# Minibinder design against a Moniliophthora roreri Orf172-domain protein

The target was the Bacteriophage T5 Orf172 DNA-binding domain-containing protein from Moniliophthora roreri, possibly just one domain of it. Its site comprised a helix, neighboring strands and the loops around them.

Target sequence: MDTTILVPLSTVDRPGYIYCYHVVEDRNGIFLFKVGQTCRALQKRIKEWGWCSSREQEWYLDTVWVDRCHKVKHLVHLALIELGFACMEEYCAECDIIHIEIFGIPNANAWRDEIKPLIEDMDCLVNWMY

Starting minibinder, 93 residues: HSKNLKVEIDEKKDGGILRIEIKFEKEDGGKFTEEDIDLIDRLLSFIIKNASLFISSTLTNNPEGNEVTIRMTRKSGDDDEELIEKLKDIINN

Backbone model:
Amino acid sequence: MDTTILVPLSTVDRPGYIYCYHVVEDRNGIFLFKVGQTCRALQKRIKEWGWCSSREQEWYLDTVWVDRCHKVKHLVHLALIELGFACMEEYCAECDIIHIEIFGIPNANAWRDEIKPLIEDMDCLVNWMY
Amino acid sequence: HSKNLKVEIDEKKDGGILRIEIKFEKEDGGKFTEEDIDLIDRLLSFIIKNASLFISSTLTNNPEGNEVTIRMTRKSGDDDEELIEKLKDIINN
């Protein structure tokens, strides 16, 4: 079921965390952030991904729990693209990491300044809609 | 209590900000045991559940899988010592 929908799937959406990690790698002032979702505890997602990467990862532990995690994640991704941040394909195809969810942002503090506030804003918007 | 597991906790107050760093390191270059991972999971559970206590909280792992560093910052306050003791209690069981 590979459906990318702009129409809300509110009846099938689930609560969960919108999580983020920074791939620690110097890219001339561009920083790579994975923005994903999990309906499980965050530490379980860290265990799944954090031990198979060939690169150091910095996980933000102040994740945002939202009621409709698929919709919120989708809106966050669209908003990041609209802001002009490149959605990049990145390493770890052998680990089944979704490469289209990696964003190059010219701010090392993008979690604090851009991504977390955006998640909170999209959650507020989605909750207003439903 | 785990063999060859080094756990360090460091705190620093500067300009009204408390910075806490907890480092788990496997001294023999081996991988973390299930016991080591269980300890790290308990600490992560506390930090994630109490994320509102912190301005920031992060976990960094190394590619070798034998070092984990957890960093937290918060506005320094009257409960700083209580927080540090809670973290130490989790680390020491």
């Amino acid at each position: 079921m590979d459906t990318t929908i702009l129409v809300p799937l509110s009846t099938v959406d689930r609560p969960g965390y919108i999580y983020c990690y920074h791939v620690v790698e110097d890219r001339n002032g561009i920083f790579l952030f994975k923005v994903g979702q999990t309906c499980r505890a965050l530490q379980k997602r860290i265990k799944e991904w954090g031990w198979c990467s060939s690169r150091e990862q910095e996980w933000y532990l102040d994740t945002v729990w939202v009621d409709r995690c698929h919709k919120v994640k989708h809106l966050v991704h669209l908003a990041l693209i609209e802001l002009g941040f490149a959605c990049m394909e990145e390493y770890c195809a052998e680990c089944d990491i979704i490469h289209i969810e990696i964003f190059g942002i010219p701010n090392a503090n993008a979690w604090r300044d851009e991504i977390k506030p955006l998640i909170e804003d999209m959650d507020c918007l989605v909750n207003w809609m439903y | 209590h785990s063999k060859n597991l080094k756990v360090e906790i460091d705190e620093k107050k500067d300009g009204g900000i408390l910075r806490i760093e907890i480092k788990f390191e496997k001294e023999d270059g081996g991988k973390f045991t299930e016991e080591d991972i269980d300890l790290i999971d308990r600490l992560l559970s506390f930090i994630i559940k109490n994320a509102s206590l912190f301005i920031s909280s992060t976990l960094t792992n190394n590619p070798e899988g034998n070092e984990v560093t957890i960093r937290m910052t918060r506005k320094s306050g009257d409960d700083d010592e209580e927080l540090i003791e809670k973290l130490k209690d989790i680390i020491n069981n």

The target's helix supplied Leu42, Gln43, Ile46 and Lys47. A loop from Gly50 to Glu56 led into a strand, Gln57 to Tyr60, followed by Leu61 and Asp62. The starting binder laid its first helix against the target's Leu42, Gln43 and Leu61, and paired its third strand with the target's strand through backbone hydrogen bonds.

All structures and binding outcomes here were computed, and none was measured. A script chose the mutations, all in the binder, and applied each set to the template, meaning the best design so far.

Trial 1. D41Y, I48Y and S57K were predicted to diminish binding sharply. In the template, the binder's Ile48 rested on the target's Leu42, while its Ser57 shared a backbone hydrogen bond with the target's Leu61. The mutant could not be placed reliably. Larger side chains may have crowded the interface, but there were no contacts to check.

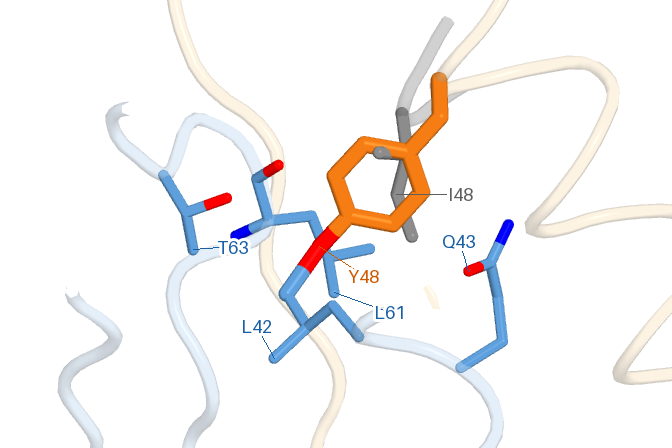
I48Y near the target's Leu42, Gln43 and Leu61, with the old side chain gray, the new one orange and target residues blue. These views use one predicted model apiece and draw its polar contacts as dashes; the description keeps to bonds found in a majority of the models.

Trial 2. Predicted binding diminished with D41H, L44V and P63L. The binder's new His41 hydrogen-bonded to the backbone of the target's Gln43 and reached Lys47. However, the shorter Val44 in the same binder helix no longer touched the target's Leu61, and the binder's Leu63 missed the target's Ser54. Lost hydrophobic cover may have outweighed the new bond.

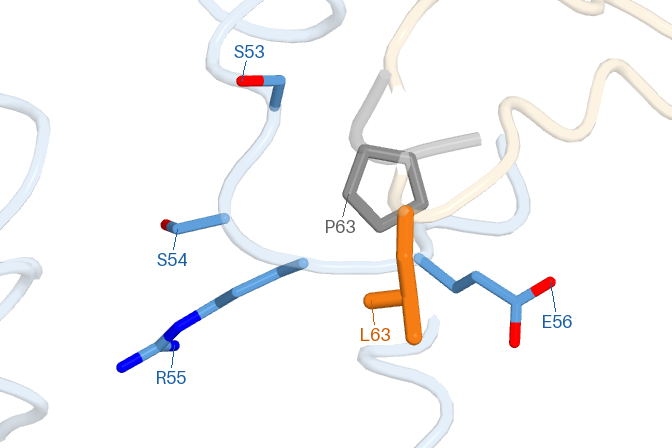
P63L beside the target's Ser54, Arg55 and Glu56.

Trial 3. Together, I55H, L59T and V68F were predicted to diminish binding greatly. On the binder's third strand, Thr59 kept the backbone bond to the target's Trp59 but stopped packing against that residue. The binder's Phe68 only grazed the target's Ile46, and its His55 made no lasting contact. A polar hydroxyl plausibly suited the surface of the target's Trp59 and Leu61 poorly.

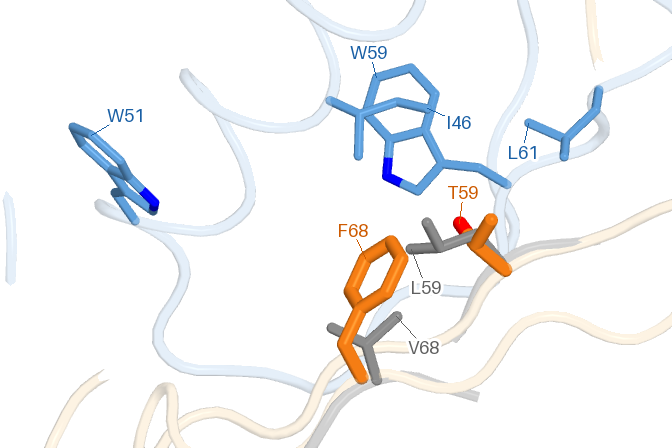
L59T and V68F with the target's Ile46, Trp51, Trp59 and Leu61.

Trial 4. L44R, I48V, L59E and N61Q brought a large drop in predicted binding. The binder's Arg44 lost the target's Leu61, and its Glu59 lost packing on the target's Trp59. Binder Gln61 no longer made asparagine's hydrogen bonds to the backbone of the target's Gly50 and Gln57. Placing charges against a hydrophobic patch was probably costly, despite a new salt bridge from the binder's Asp41 to the target's Lys47.

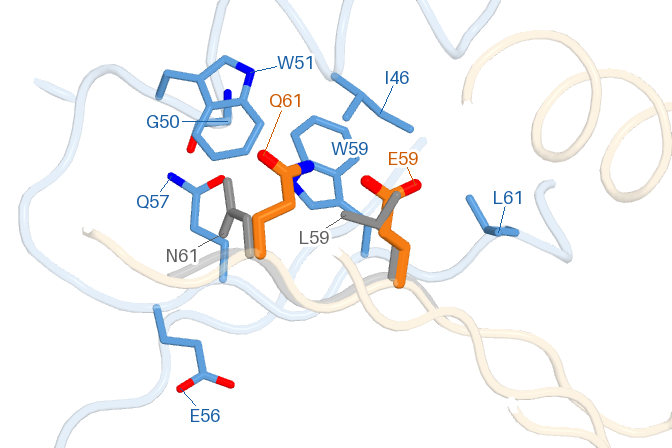
L59E and N61Q among the target's Gly50, Gln57, Trp59 and Leu61.

Trial 5. The set D41L, I47L, S57Q and T58S was predicted to diminish binding. The binder's Leu41 gained packing on the target's Gln43 and Lys47, and its Ser58 hydrogen-bonded to the target's Glu58. Binder Gln57 kept serine's contacts, but Leu47 lost the contact isoleucine had made with the target's Leu61. That suggested side-chain shape mattered even between isomers.

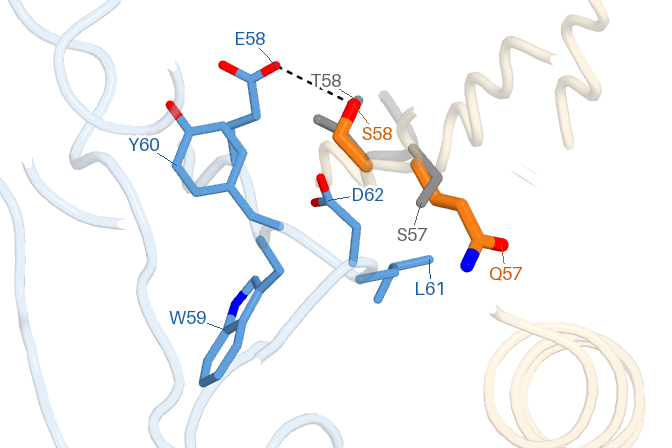
T58S and S57Q along the target's Glu58, Tyr60 and Leu61.

Trial 6. With A51K, S57L, T60K and P63N, predicted binding diminished steeply. The binder shifted on the target: its Leu57 now made a backbone bond with the target's Trp59 instead of Leu61, and its Leu44 and Ile47 both left the target's Leu61. The strands had apparently slipped out of register, perhaps to accommodate the larger residues at binder positions 51 and 57.

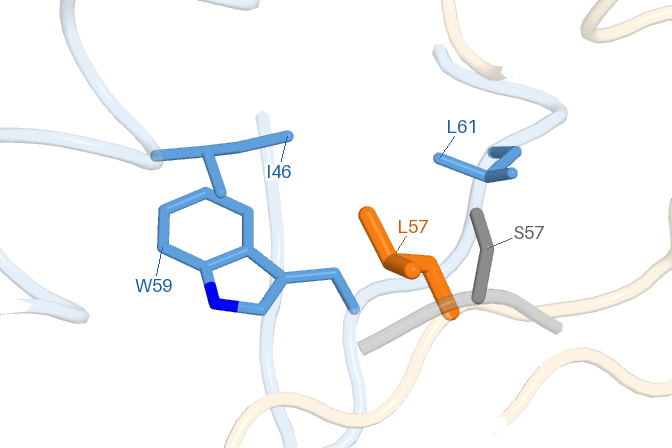
S57L with the target's Ile46, Trp59 and Leu61, the old binder overlaid on the new pose.

Trial 7. I37L, I55A and L59V were predicted to boost binding. In the binder's helix, Leu37 reached the target's Lys47 and Trp51, where isoleucine had made no stable contact. Binder Val59 kept the backbone bond and the packing on the target's Trp59 and Leu61, and added Ile46, while binder Ala55 stayed clear. Valine is hydrophobic and favors strands, which may have helped. This design became the template.

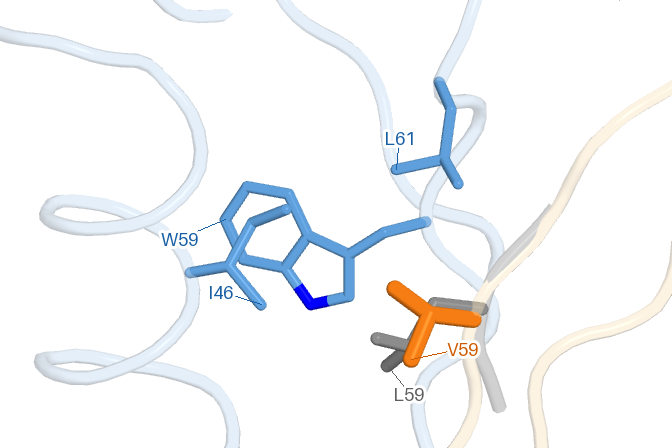
L59V against the target's Ile46, Trp59 and Leu61.

Trial 8. A large loss of predicted binding followed L37V, L44K, I48W and S57G. No dependable bound structure emerged. The binder's Leu44, Ile48 and Ser57 had all touched the target's Leu61, so charge, bulk and backbone flexibility were introduced around the same residue. Any of them could have been responsible.

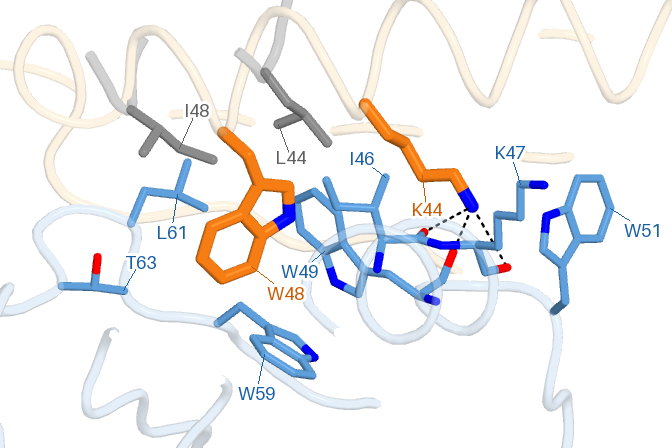
I48W and L44K near the target's Ile46, Trp59 and Leu61.

Trial 9. The combination of L37K, N61L, P63A and S76T was predicted to boost binding. The binder's Leu61 gave up asparagine's hydrogen bond to the target's Gly50, but packed on Gly50 and Trp51 and made a backbone bond with Gln57. Binder Lys37 still lay against the target's Trp51, Ala63 settled on the target's Arg55, and Thr76 made no contact. Covering the exposed tryptophan may have been worth more than the lost bond. These mutations were carried forward.

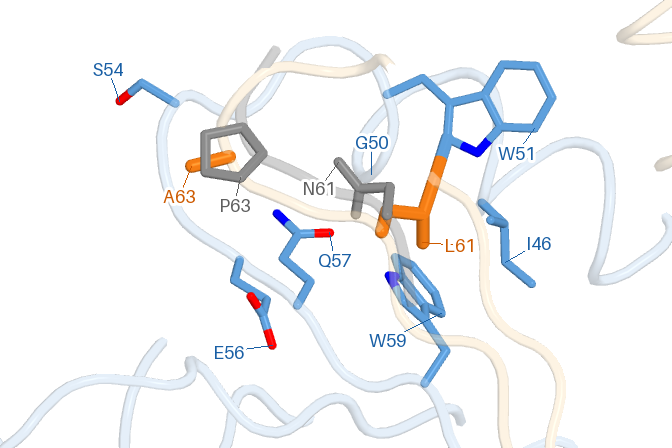
N61L and P63A near the target's Gly50, Trp51, Ser54 and Gln57.

Trial 10. I40W, L44N, T60V and L61H were predicted to diminish binding heavily. The binder's His61 kept leucine's contacts and added a hydrogen bond to the target's Gly50, and its Val60 reached the target's Glu58. Binder Trp40 merely brushed the target's Trp51. The clearest loss was at the binder's polar Asn44, which hardly touched the target's Gln43 and Leu61, again suggesting a need for hydrophobic packing there.

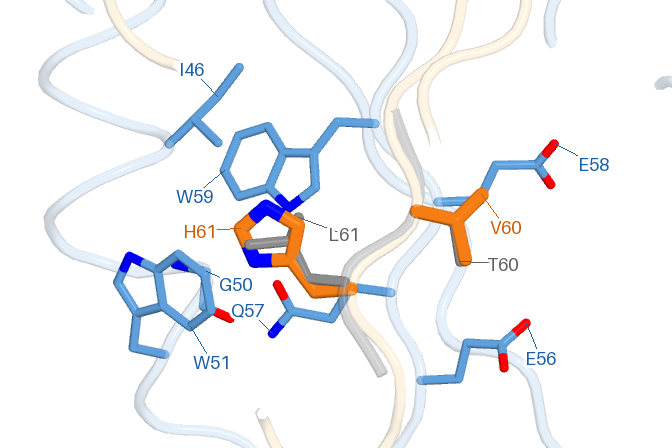
L61H and T60V by the target's Gly50, Trp51, Glu56 and Glu58.

Trial 11. Predicted binding diminished greatly under I40L, T58H, N62D and A63Q. Yet the binder's Leu40 packed on the target's Trp51, its His58 hydrogen-bonded to the target's Glu58, and its Gln63 traded the target's Arg55 for a bond to Ser54. These contacts did not explain the result, although the binder's Asp62 did put a negative charge near the target's Glu56.

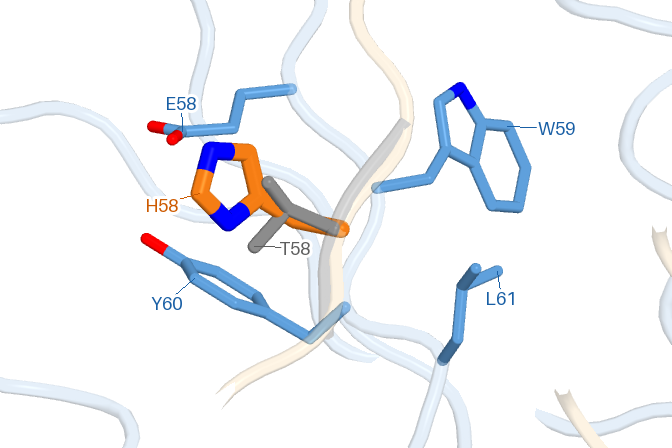
T58H beside the target's Glu58 and Tyr60.

Trial 12. L44F, S45D and I47V, all in the binder's first helix, were predicted to diminish binding severely. Binder Asp45 gained a hydrogen bond to the target's Gln43, and Val47 still touched the target's Leu61, but Phe44 did not. Hydrophobicity alone seemed insufficient at binder position 44, where a rigid ring may have fitted less well than leucine.

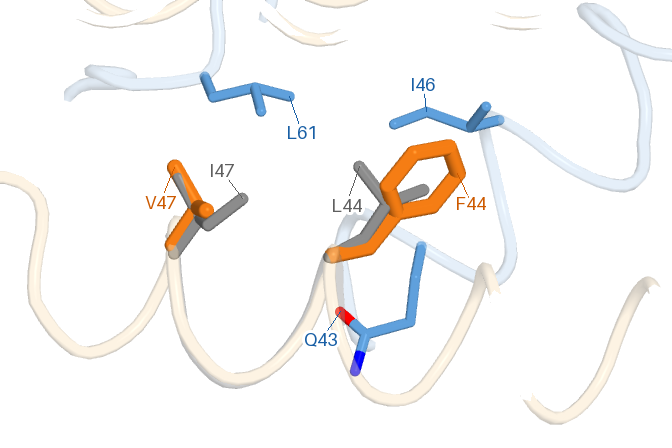
L44F and I47V facing the target's Gln43, Ile46 and Leu61.

Trial 13. D14E, S45A and L53M left predicted binding essentially unchanged. Binder positions 14 and 53 had no lasting target contact before or after, and the binder's Ala45 skimmed the target's Gln43 as serine had. These conservative changes hardly altered the interface, and the template was kept.

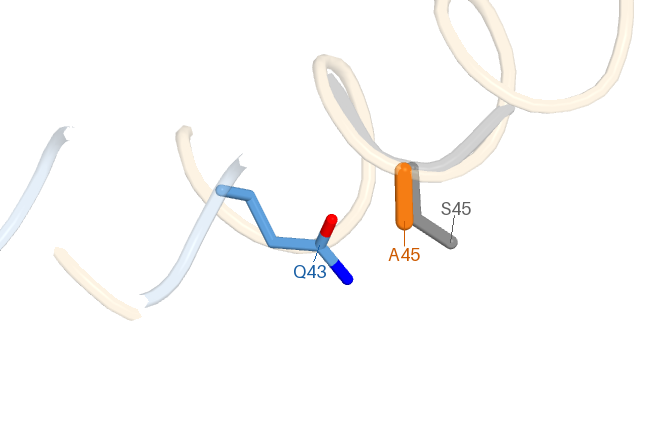
S45A next to the target's Gln43.

Trial 14. A boost in binding was predicted for I9L, D41S, S45A and L61F. At the end of the binder's third strand, Phe61 retained the contacts with the target's Gly50, Trp51 and Gln57 and extended to Ile46 and Trp59. The ring probably filled the space between the two tryptophans more fully than leucine. Binder Ser41 eased off the target's Gln43 as Ala45 settled on it, and Leu9 made no contact. The binder's Asp38 also gained a salt bridge to the target's Lys47. This became the new template.

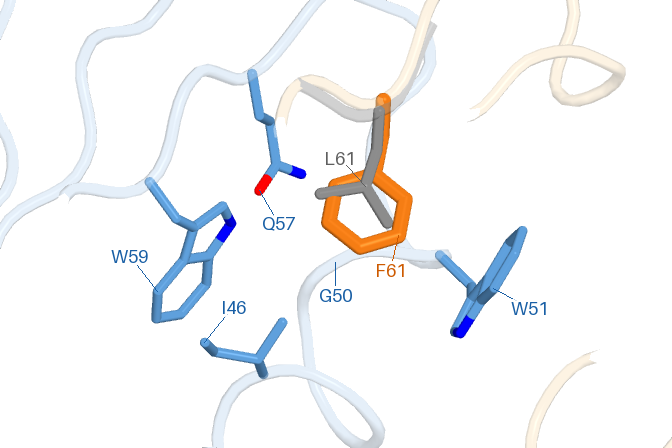
L61F among the target's Ile46, Gly50, Trp51 and Trp59.

Trial 15. K37L, F61L and E64K were predicted to diminish binding. The binder's Leu61 kept the backbone bond to the target's Gln57 but none of phenylalanine's packing. Binder Phe32 and Ile40 also came away from the target's Trp51. Binder Leu37 added the target's Lys47, and Lys64 made no contact. The result supported a role for the ring, without isolating it.

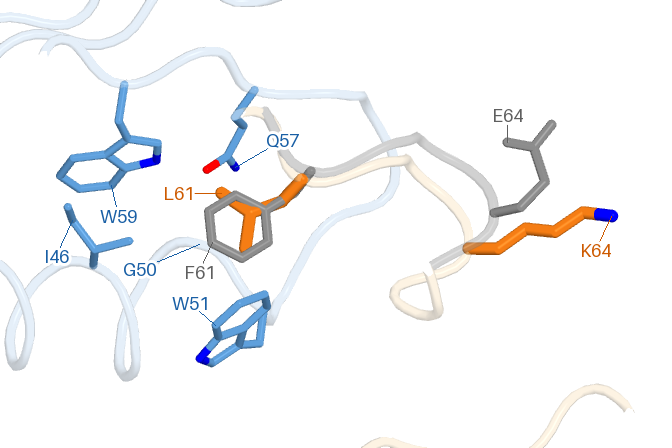
F61L and E64K with the target's Ile46, Trp51, Gln57 and Trp59.

Trial 16. For E27K, K37L and V59L, the prediction was greatly diminished binding. The binder's Leu59 lost the target's Ile46, and its Ile40 and Val68 lost the target's Trp51. Binder Leu37 touched the target's Lys47 and Trp51, while Lys27 stayed away from the target. Leucine at binder position 59 may have disturbed the packing around Phe61, though the contacts hardly accounted for so large a drop.

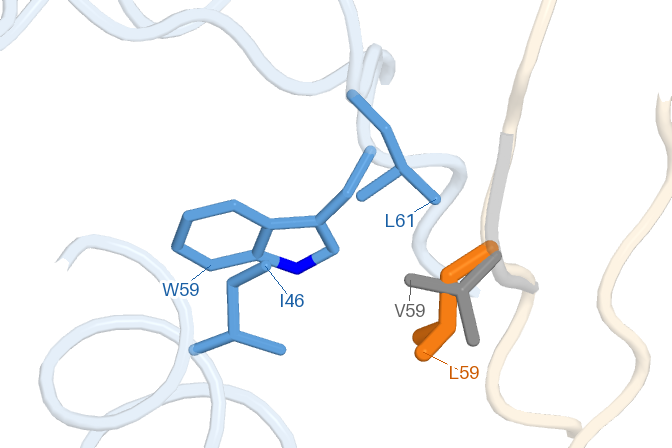
V59L near the target's Ile46, Trp59 and Leu61.

Trial 17. K37E, A45S, V59L and F61Y were predicted to diminish binding. The binder's Glu37 formed a salt bridge with the target's Lys47 and a hydrogen bond to Trp51, but the bridges from the binder's Glu34 and Asp38 disappeared. Binder Ser45 loosened from the target's Gln43. This time binder Leu59 kept the target's Ile46, whereas Tyr61 lost both Ile46 and Trp59 of the target, perhaps because its hydroxyl fitted poorly there.

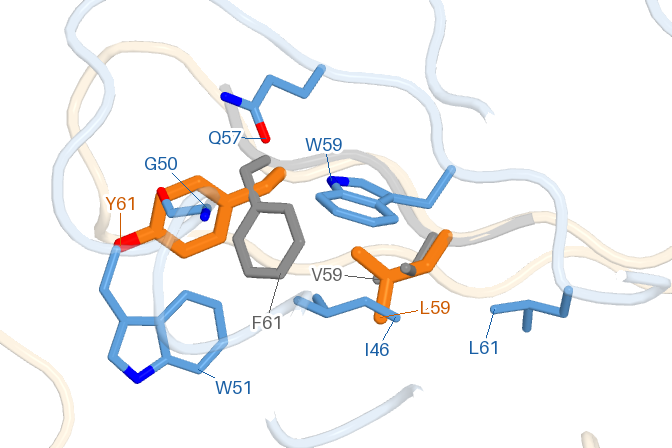
F61Y and V59L among the target's Ile46, Trp51, Trp59 and Leu61.

Trial 18. Predicted binding diminished sharply with D38Q, S57Y, T60Y and F61W. The mutant had no trustworthy position on the target. Binder Gln38 lacked the charge that had paired with the target's Lys47, and the other mutations enlarged the binder's pairing strand. Crowding was a plausible cause, but could not be confirmed.

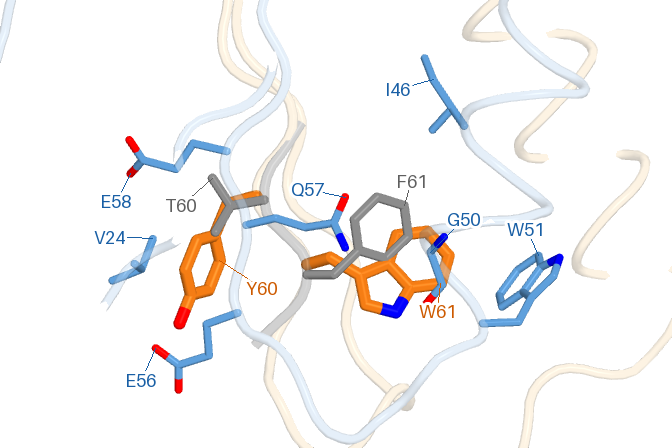
F61W and T60Y near the target's Ile46, Trp51, Glu56 and Glu58.

The best design was the one from trial 14, which carried I9L, I37K, D41S, S45A, I55A, L59V, N61F, P63A and S76T. It was predicted to bind far better than the start, with a confidently modelled interface.

Final sequence: HSKNLKVELDEKKDGGILRIEIKFEKEDGGKFTEEDKDLISRLLAFIIKNASLFASSTVTFNAEGNEVTIRMTRKTGDDDEELIEKLKDIINN

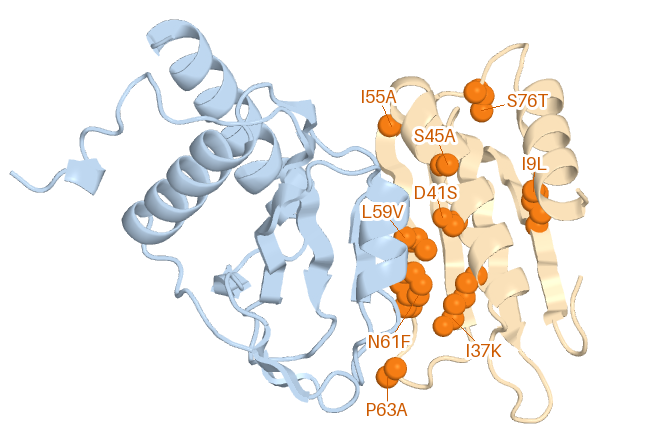
The final complex, with the target pale blue, the binder pale orange and side chains that differ from the start as orange spheres.

Because mutations always came in groups, preferences at single positions remained inferences. Overall, the predictions favored a binder strand paired with the backbone of the target's Gln57, Trp59 and Leu61, with hydrophobic side chains covering the target's Ile46, Trp51, Trp59 and Leu61. On that binder strand, they favored a small serine at 57, threonines at 58 and 60, valine at 59 and phenylalanine at 61.

In the binder's helix, the predictions favored aliphatic Leu44, Ile47 and Ile48 around the target's Leu61, and acidic Glu34 and Asp38 facing the target's Lys47. The binder's Phe32, Lys37, Ile40 and Val68 completed the cover over the target's Trp51. The predictions weighed against polar or charged residues at binder positions 44 and 59, aromatic bulk at 44 and 48, and replacing the binder's Ser57. Extra hydrogen bonds did not rescue designs that gave up hydrophobic packing.